# Reading an antibody interface with a ChsH2 OB-fold protein

A glutamate on a β-strand, with a second glutamate beside it and hydrophobic residues nearby, marks this site on the ChsH2 C-terminal OB-fold domain-containing protein from Actinomycetota. The binder is an antibody Fv. All structures and binding effects described here are computed, and none is measured in a laboratory.

Target sequence: MPDPRPQVDTSEGPLVVGVKCRSCRHPMATPRPVCAACGGQVEEAGFGPTGTVYASTVVRIAVGDRTPPYALAYVDLDDGPRILAHVAGAEVSAPAVESRVRLLAPRDGDVVVEVVA

Starting design: VH: QVQLQQSGPRLVRPSQTLSLTCAISGDSVNRKGSRWSWIRQSPSRGLEWLGRTPSFIFPGNDYAVSVKSRITVNPDTSRNQFTLQLNSVTPEDTALYYCARSRWWANGGSDNDFDYWGQGTLVTVSS VL: QSALTQPASVSGSPGQSITISCTGTSSDIDAYGSFNWYQQHPDKAPKVLLYEDSKRASGVSSRFSGSKSGNTASLTISGLQAEDQADYHCSSLGDHNYIVFGGGTKLTVL

Predicted complex (target, then binder):
Amino acid sequence: MPDPRPQVDTSEGPLVVGVKCRSCRHPMATPRPVCAACGGQVEEAGFGPTGTVYASTVVRIAVGDRTPPYALAYVDLDDGPRILAHVAGAEVSAPAVESRVRLLAPRDGDVVVEVVA
Amino acid sequence: QVQLQQSGPRLVRPSQTLSLTCAISGDSVNRKGSRWSWIRQSPSRGLEWLGRTPSFIFPGNDYAVSVKSRITVNPDTSRNQFTLQLNSVTPEDTALYYCARSRWWANGGSDNDFDYWGQGTLVTVSS
Amino acid sequence: QSALTQPASVSGSPGQSITISCTGTSSDIDAYGSFNWYQQHPDKAPKVLLYEDSKRASGVSSRFSGSKSGNTASLTISGLQAEDQADYHCSSLGDHNYIVFGGGTKLTVL
Repeated sequence: MPDPRPQVDTSEGPLVVGVKCRSCRHPMATPRPVCAACGGQVEEAGFGPTGTVYASTVVRIAVGDRTPPYALAYVDLDDGPRILAHVAGAEVSAPAVESRVRLLAPRDGDVVVEVVA
Repeated sequence: QVQLQQSGPRLVRPSQTLSLTCAISGDSVNRKGSRWSWIRQSPSRGLEWLGRTPSFIFPGNDYAVSVKSRITVNPDTSRNQFTLQLNSVTPEDTALYYCARSRWWANGGSDNDFDYWGQGTLVTVSS
Repeated sequence: QSALTQPASVSGSPGQSITISCTGTSSDIDAYGSFNWYQQHPDKAPKVLLYEDSKRASGVSSRFSGSKSGNTASLTISGLQAEDQADYHCSSLGDHNYIVFGGGTKLTVL
């Protein structure tokens, strides 16, 4: 089965590579054959590098291979999709809602962001 | 800076295969986000997109319906180039042929604009 | 069968503003994606001016602007200069990931 995580291209800085709808402009973080919102045709697109935290938390219980604590955030990429990302350097406290973030290189296939000062 | 250098014959006889090569510098033919197209131009039809290499998300070539049965576009990573083969040509295939790059951009940019073009190769199909 | 229609020619005097239209011929409002615009001087390859309807490519003067309404895209050149004399092509997506070009517009600067 394909990896469900968004692909991040780092060749000229980190960008999420997905698709967006030709008709309604709905952005999608992972490839789909048609638009999830309207069924229209899609085109490949790069999203980011910046975005805004929609929600965040600190994970304190071990799940799978990851060693807690670590912060996760739902991030709205500018003009892009909502993605789930690890927040670098935020293991003790998650960033506030509406914090500005930018993509970093992925870590073990996980999308990573950092708070922009 | 990206440069595209074309090579190939200028005269091809009807029923033969038209083969052109586009050598790339300043980018890689297999770079994620870049797709490589052939486009031709004639007085009667203007600019006509023919086909392009796969994207990293969608693994198939895209070919224009008008030529789909006759066209092949192949990347060559070892030489950093890509080729056009157009089979069974007729005089209607006479045109100025260009290679071009398209690349998606940050902030939701798509890969449907052609930002770098080769110099063009005028190919005449006649007996 | 998606096609893009442009006027064959337009003209203007130095300093004027001119607009070139590009209209999709399909009645399907969703048949076309974003529009791109290319400038082509004689004996040269096309050069991208605008992408995604209105975004300027790197190094393109702010005198070039674009808009889209329904299936019609417009390229506007303000402060017309002699060097703007060229052919202008629009493009968009057609059905099934085809890329389509308009027939081109010859701009003459008088």

HC and LC mark the binder's heavy and light chains, each numbered sequentially rather than by an antibody scheme. Every variant is compared with the parent sequence, meaning the best design so far, and its swaps carry forward only if it comes out ahead.

## 1. HC p.Arg31Lys

Can lysine stand in for arginine in CDR-H1?

Prediction: The swap is tolerated, and the parent sequence stays. HC Arg31 rests against target Glu12 and forms a salt bridge with it. Lysine gives up the packing but keeps the bridge, suggesting that positive charge is enough here.

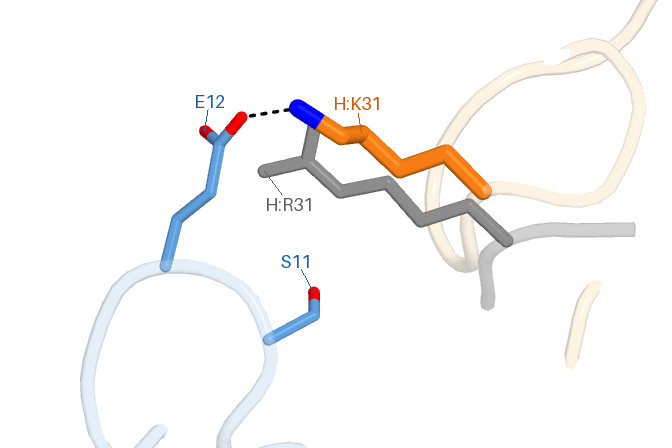
HC p.Arg31Lys near target Ser11 and Glu12, with the old side chain gray, the new one orange and target residues blue. Each close-up shows one of several predicted models, with close polar atoms joined by dashes; the text counts only contacts that most of the models share.

## 2. LC p.Gly33Tyr

What does an aromatic ring do in place of this CDR-L1 glycine?

Prediction: The variant finishes level with the parent sequence. Glycine only grazes target Arg22, whereas tyrosine lies against target Arg22 and Ser23. That gain may be offset elsewhere, as CDR-H3 loses contacts and LC Glu52 approaches the similarly charged target Glu43.

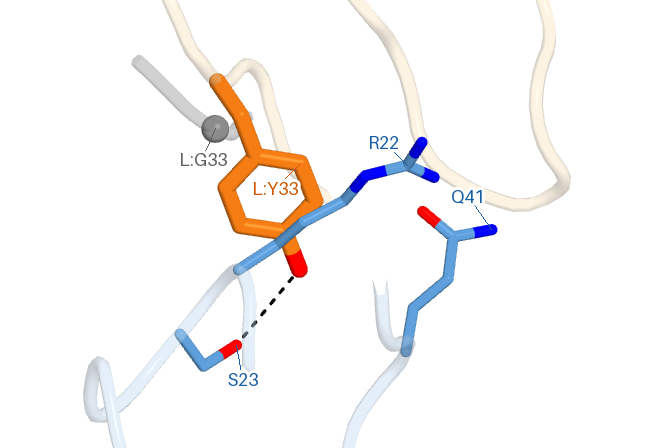
LC p.Gly33Tyr with target Arg22, Ser23 and Gln41.

## 3. HC p.Asn107Arg

How does arginine fare in place of this CDR-H3 asparagine?

Prediction: The effect is neutral. HC Asn107 makes a backbone-to-backbone hydrogen bond with target Gly48, while arginine finds no lasting partner. That bond appears dispensable in this setting.

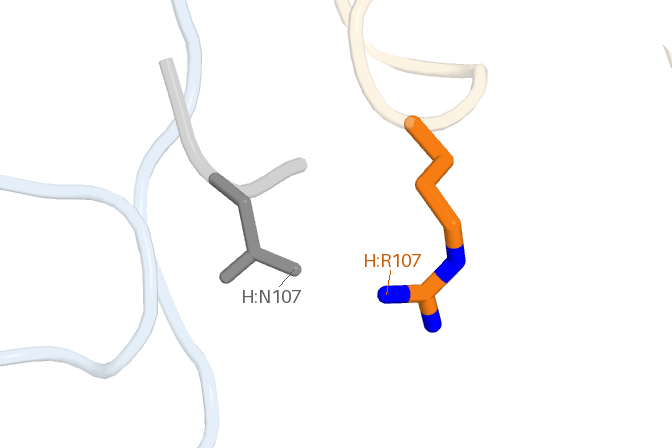
HC p.Asn107Arg, with the old binder laid onto the new pose and no target residue near enough to draw.

## 4. LC p.Asp30Gly

What follows from removing an acidic side chain in CDR-L1?

Prediction: Little changes in silico. The aspartate only brushes target Ser23, and glycine makes no steady contact, so there is probably little to lose.

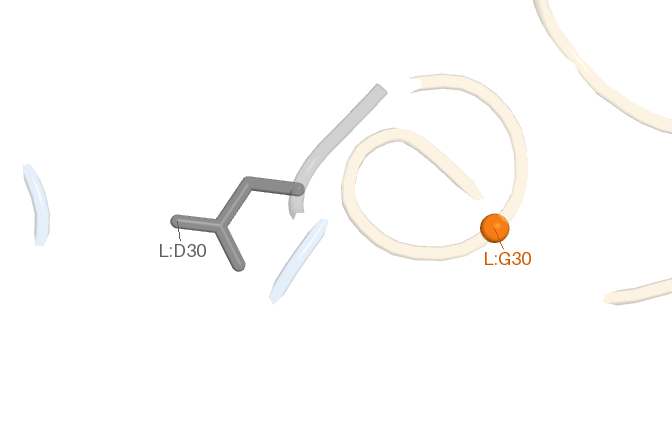
LC p.Asp30Gly, with the old binder superimposed on the new pose and no target residue within drawing range.

## 5. HC p.Arg31His

Can histidine stand in for the CDR-H1 arginine?

Prediction: This variant underperforms in silico. Histidine merely skims target Ser11 and Glu12, and the salt bridge disappears, along with CDR-H3 hydrogen bonds to target Glu44 and Gly48. Shorter and mostly uncharged at neutral pH, histidine probably lacks the reach and charge that lysine preserves.

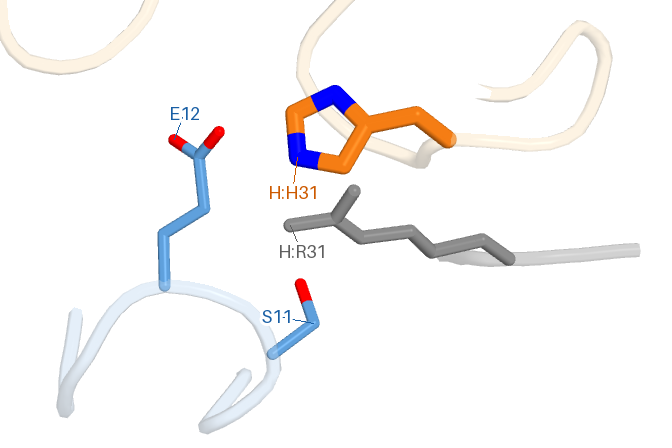
HC p.Arg31His with target Ser11 and Glu12.

## 6. HC p.Arg103Asp

What happens when this CDR-H3 charge is reversed?

Prediction: The swap is damaging. HC Arg103 forms a salt bridge with target Glu12, but with aspartate the complex cannot be modelled reliably. Repulsion from the acidic target Asp9 and Glu12 is a plausible cause, though no contacts confirm it.

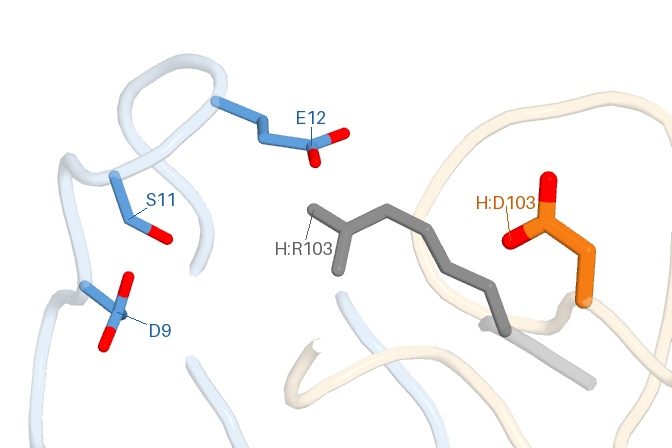
HC p.Arg103Asp with target Asp9, Ser11 and Glu12.

## 7. HC p.Arg103Leu

How does uncharged leucine fare at the same position?

Prediction: It comes out behind the parent sequence. Leucine loses the bridge to target Glu12 and makes no stable contact of its own, while neighbouring CDR-H3 contacts rearrange. Together with the aspartate result, this suggests that the position benefits from a positive charge, and that simply avoiding a negative one is insufficient.

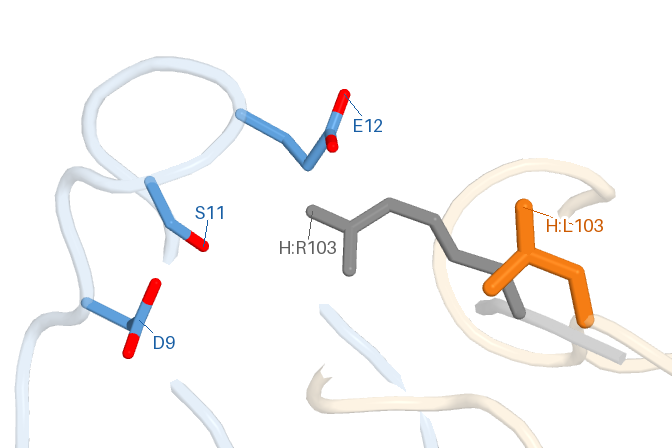
HC p.Arg103Leu with target Asp9, Ser11 and Glu12.

## 8. HC p.Ile57Arg / LC p.Gly94Asn / LC p.Asn97Thr

What comes of combining an arginine in CDR-H2 with two polar swaps in CDR-L3?

Prediction: The effect is strongly negative. In the parent sequence, HC Ile57 nestles against target Val17, Gly18, Pro31 and Glu44. LC Gly94 lightly touches target Arg22 and Gln41, as LC Asn97 does target Gln41 and Val42. The variant yields no trustworthy pose. Forcing a charge into a largely nonpolar patch may be costly, but the three swaps cannot be judged separately.

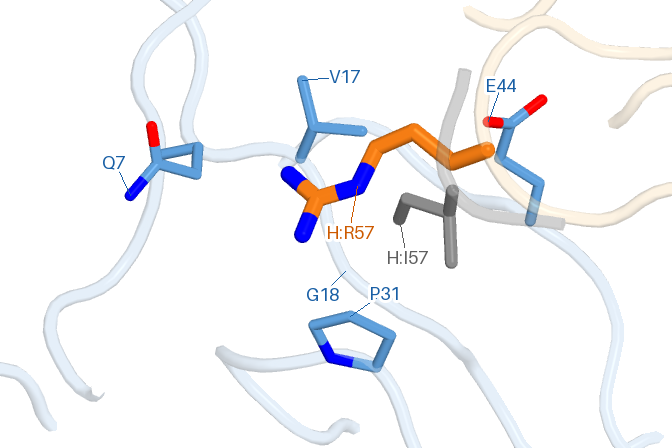
HC p.Ile57Arg with target Gln7, Val17, Gly18, Pro31 and Glu44.

## 9. HC p.Lys32Ile

What does trading lysine for a branched hydrophobic residue do in CDR-H1?

Prediction: The swap is highly advantageous, and this variant becomes the parent sequence. Both side chains pack against target Asp9, the lysine without forming a salt bridge. Elsewhere, LC Glu52 loses its bridge to target Lys20. These contacts do not explain so large a gain, although isoleucine may better suit the nonpolar surface of nearby target Val17.

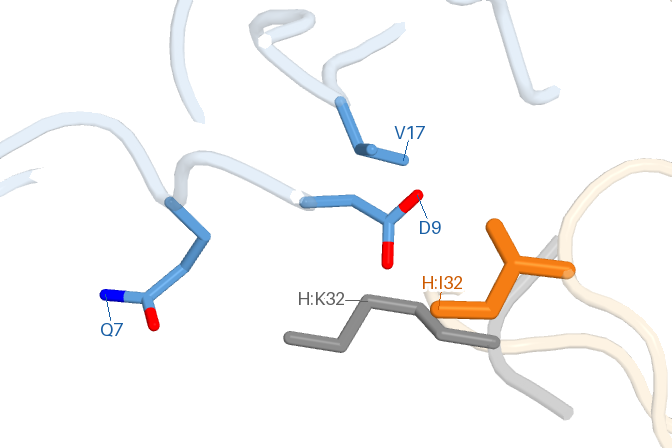
HC p.Lys32Ile with target Gln7, Asp9 and Val17.

## 10. LC p.Asp30Gly

How does this CDR-L1 swap behave with HC Ile32 in place?

Prediction: It is again tolerated and is not kept. The faint contact with target Ser23 vanishes. HC Asp111 gains a salt bridge to target Arg22 while HC Gly108 loses hydrogen bonds to target Lys20 and Gly46, changes that may cancel.

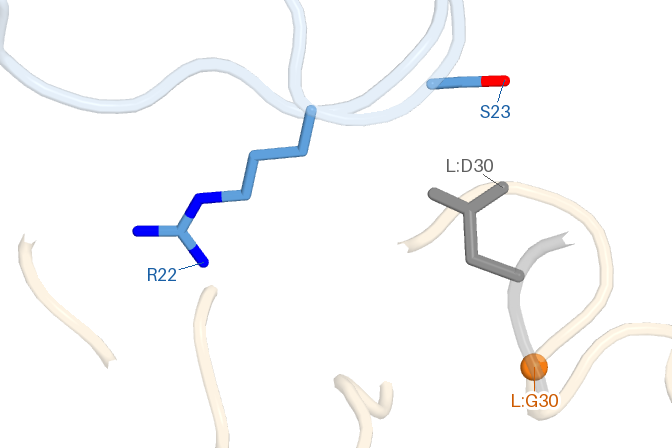
LC p.Asp30Gly with target Arg22 and Ser23.

## 11. HC p.Arg31Thr / HC p.Ser55Gly / LC p.Gly33Arg

What if residues in CDR-H1 and CDR-H2 shrink while CDR-L1 gains an arginine?

Prediction: The combination underperforms in silico. HC Thr31 loses the arginine's hold on target Glu12, and HC Gly55 lacks the serine's hydrogen bond to target Glu44. LC Arg33 puts a positive charge beside target Arg22, which glycine hardly touched. Any of these could contribute, and none is isolated.

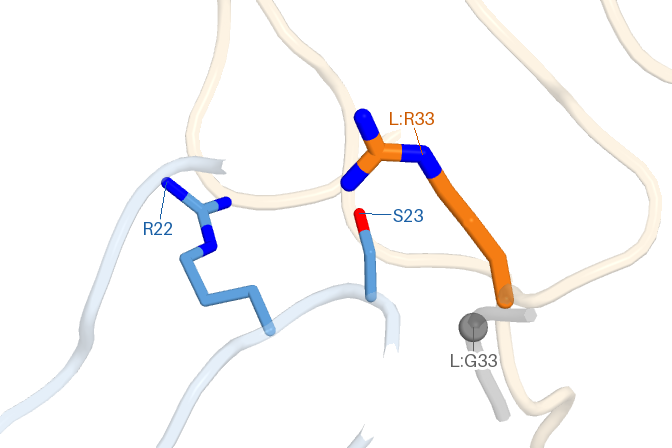
LC p.Gly33Arg with target Arg22 and Ser23.

## 12. HC p.Ile57Val / HC p.Trp105His / LC p.Tyr32Trp

What if residues in CDR-H2 and CDR-H3 shrink while a CDR-L1 ring grows?

Prediction: The variant comes out ahead, so all three swaps enter the parent sequence. HC Val57 keeps isoleucine's packing against target Pro31 and Glu44, but not against target Val17 and Gly18. HC His105, like the tryptophan before it, only grazes target Gly46. LC Trp32 just reaches target Arg22, where tyrosine had no steady contact.

The backbones of LC Ala31 and Leu93 gain hydrogen bonds to target Arg22, which may outweigh the heavy chain's lost hydrogen bonds to target Glu44. No single swap can take the credit.

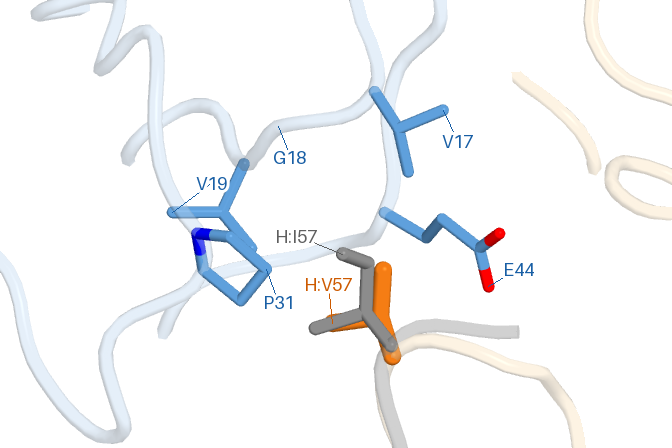
HC p.Ile57Val with target Val17, Gly18, Val19, Pro31 and Glu44.

## 13. HC p.Trp104Val

How does valine fare in place of a bulky CDR-H3 tryptophan?

Prediction: The effect is positive, making this the new parent sequence. Tryptophan spans target Leu15, Val17, Glu44, Ala45 and Gly46, whereas valine keeps only the stretch from Glu44 to Gly46. HC Phe56 shifts from target Val17 to Pro31, and HC Val57 picks up target Val19. HC Arg31 trades its bridge to target Glu12 for packing against target Asp9. The smaller side chain may let neighbouring loops settle more comfortably.

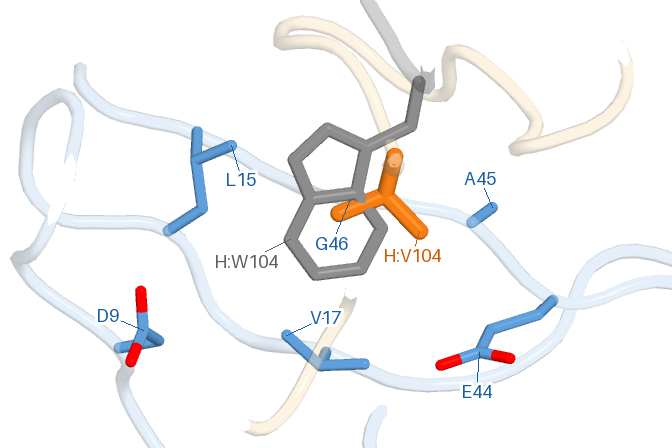
HC p.Trp104Val with target Asp9, Leu15, Val17, Glu44, Ala45 and Gly46.

## 14. HC p.Pro54Ala

What follows from replacing a rigid proline in CDR-H2?

Prediction: The swap is tolerated without advantage, so proline stays. Neither residue holds a contact with the target, and the loop apparently does not depend on proline's constraint.

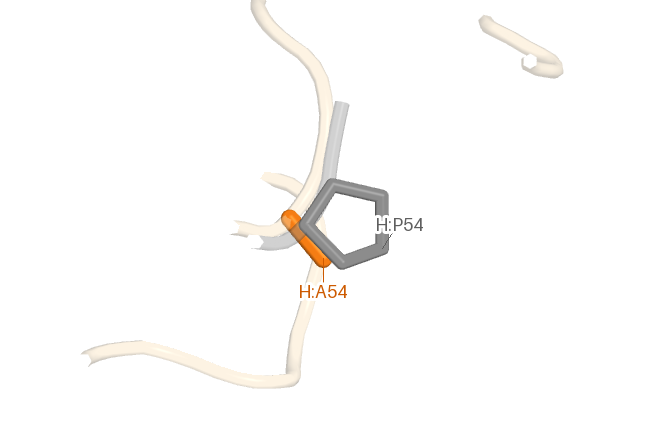
HC p.Pro54Ala, with no target residue close enough to show.

## 15. HC p.Arg103Leu / HC p.Asn107Leu / LC p.Asn97Phe

What happens when polar residues in CDR-H3 and CDR-L3 turn hydrophobic?

Prediction: The variant falls far behind. HC Arg103 by now forms a salt bridge with target Asp9 and a hydrogen bond with target Ser11, and leucine loses both. HC Leu107 retains the backbone bond to target Gly48. LC Phe97 leans on target Gln41, giving up asparagine's hydrogen bonds to target Arg22 and the Val42 backbone. Lost polar pairing probably matters, in line with variant 7, but each swap's share is unknown.

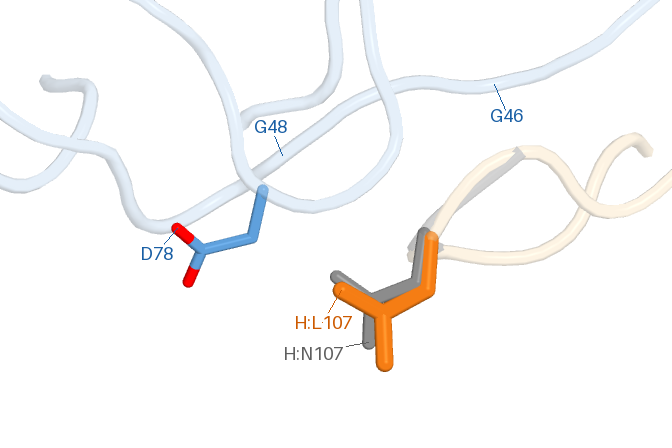
HC p.Asn107Leu with target Gly46, Gly48 and Asp78.

## The resulting design

Variant 13 is the best overall. It carries HC p.Lys32Ile / HC p.Ile57Val / HC p.Trp104Val / HC p.Trp105His / LC p.Tyr32Trp, far outperforms the starting design in silico, and has a confidently modelled interface.

Final sequence: VH: QVQLQQSGPRLVRPSQTLSLTCAISGDSVNRIGSRWSWIRQSPSRGLEWLGRTPSFVFPGNDYAVSVKSRITVNPDTSRNQFTLQLNSVTPEDTALYYCARSRVHANGGSDNDFDYWGQGTLVTVSS VL: QSALTQPASVSGSPGQSITISCTGTSSDIDAWGSFNWYQQHPDKAPKVLLYEDSKRASGVSSRFSGSKSGNTASLTISGLQAEDQADYHCSSLGDHNYIVFGGGTKLTVL

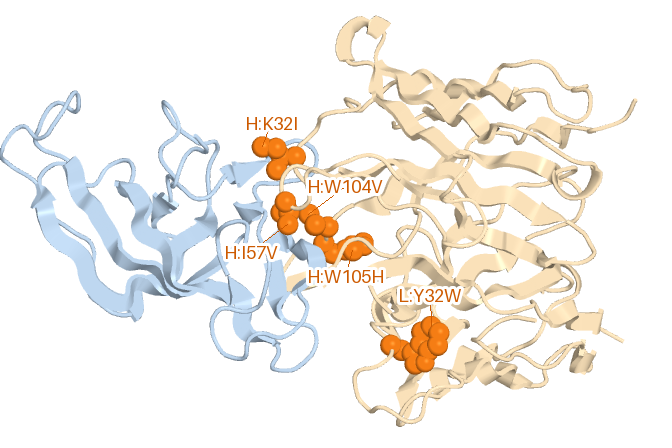
The whole final complex, with the target pale blue, the binder pale orange and side chains that differ from the start as orange spheres.

## What this target wants from a binder

Near target Asp9, Ser11 and Glu12, the predictions favor long, positive side chains: arginine at HC 103, and arginine or lysine at HC 31. Exact partners can shift, and in the final model it is HC Arg101 that bridges to target Glu12. At HC 32, against target Asp9 and Val17, isoleucine is strongly preferred to lysine.

Around target Glu44, compact hydrophobic residues are favored: valine at HC 104 and, on evidence from a combined variant only, at HC 57. HC Phe56 and Phe58 add packing, HC Ser55 and Ser110 hydrogen-bond to target Glu44 and Glu43 respectively, and HC Gly108 and Gly109 pair with the backbone of target Gly46.

At target Arg22, the models favor neutral hydrogen-bond partners, supplied by LC Asn97 and the backbones of LC Ala31, Leu93 and Gly94.

The predictions argue against histidine at HC 31 and aspartate or leucine at HC 103. Arginine at HC 57 or LC 33, glycine at HC 55 and phenylalanine at LC 97 are also suspect, though each appears only alongside other swaps.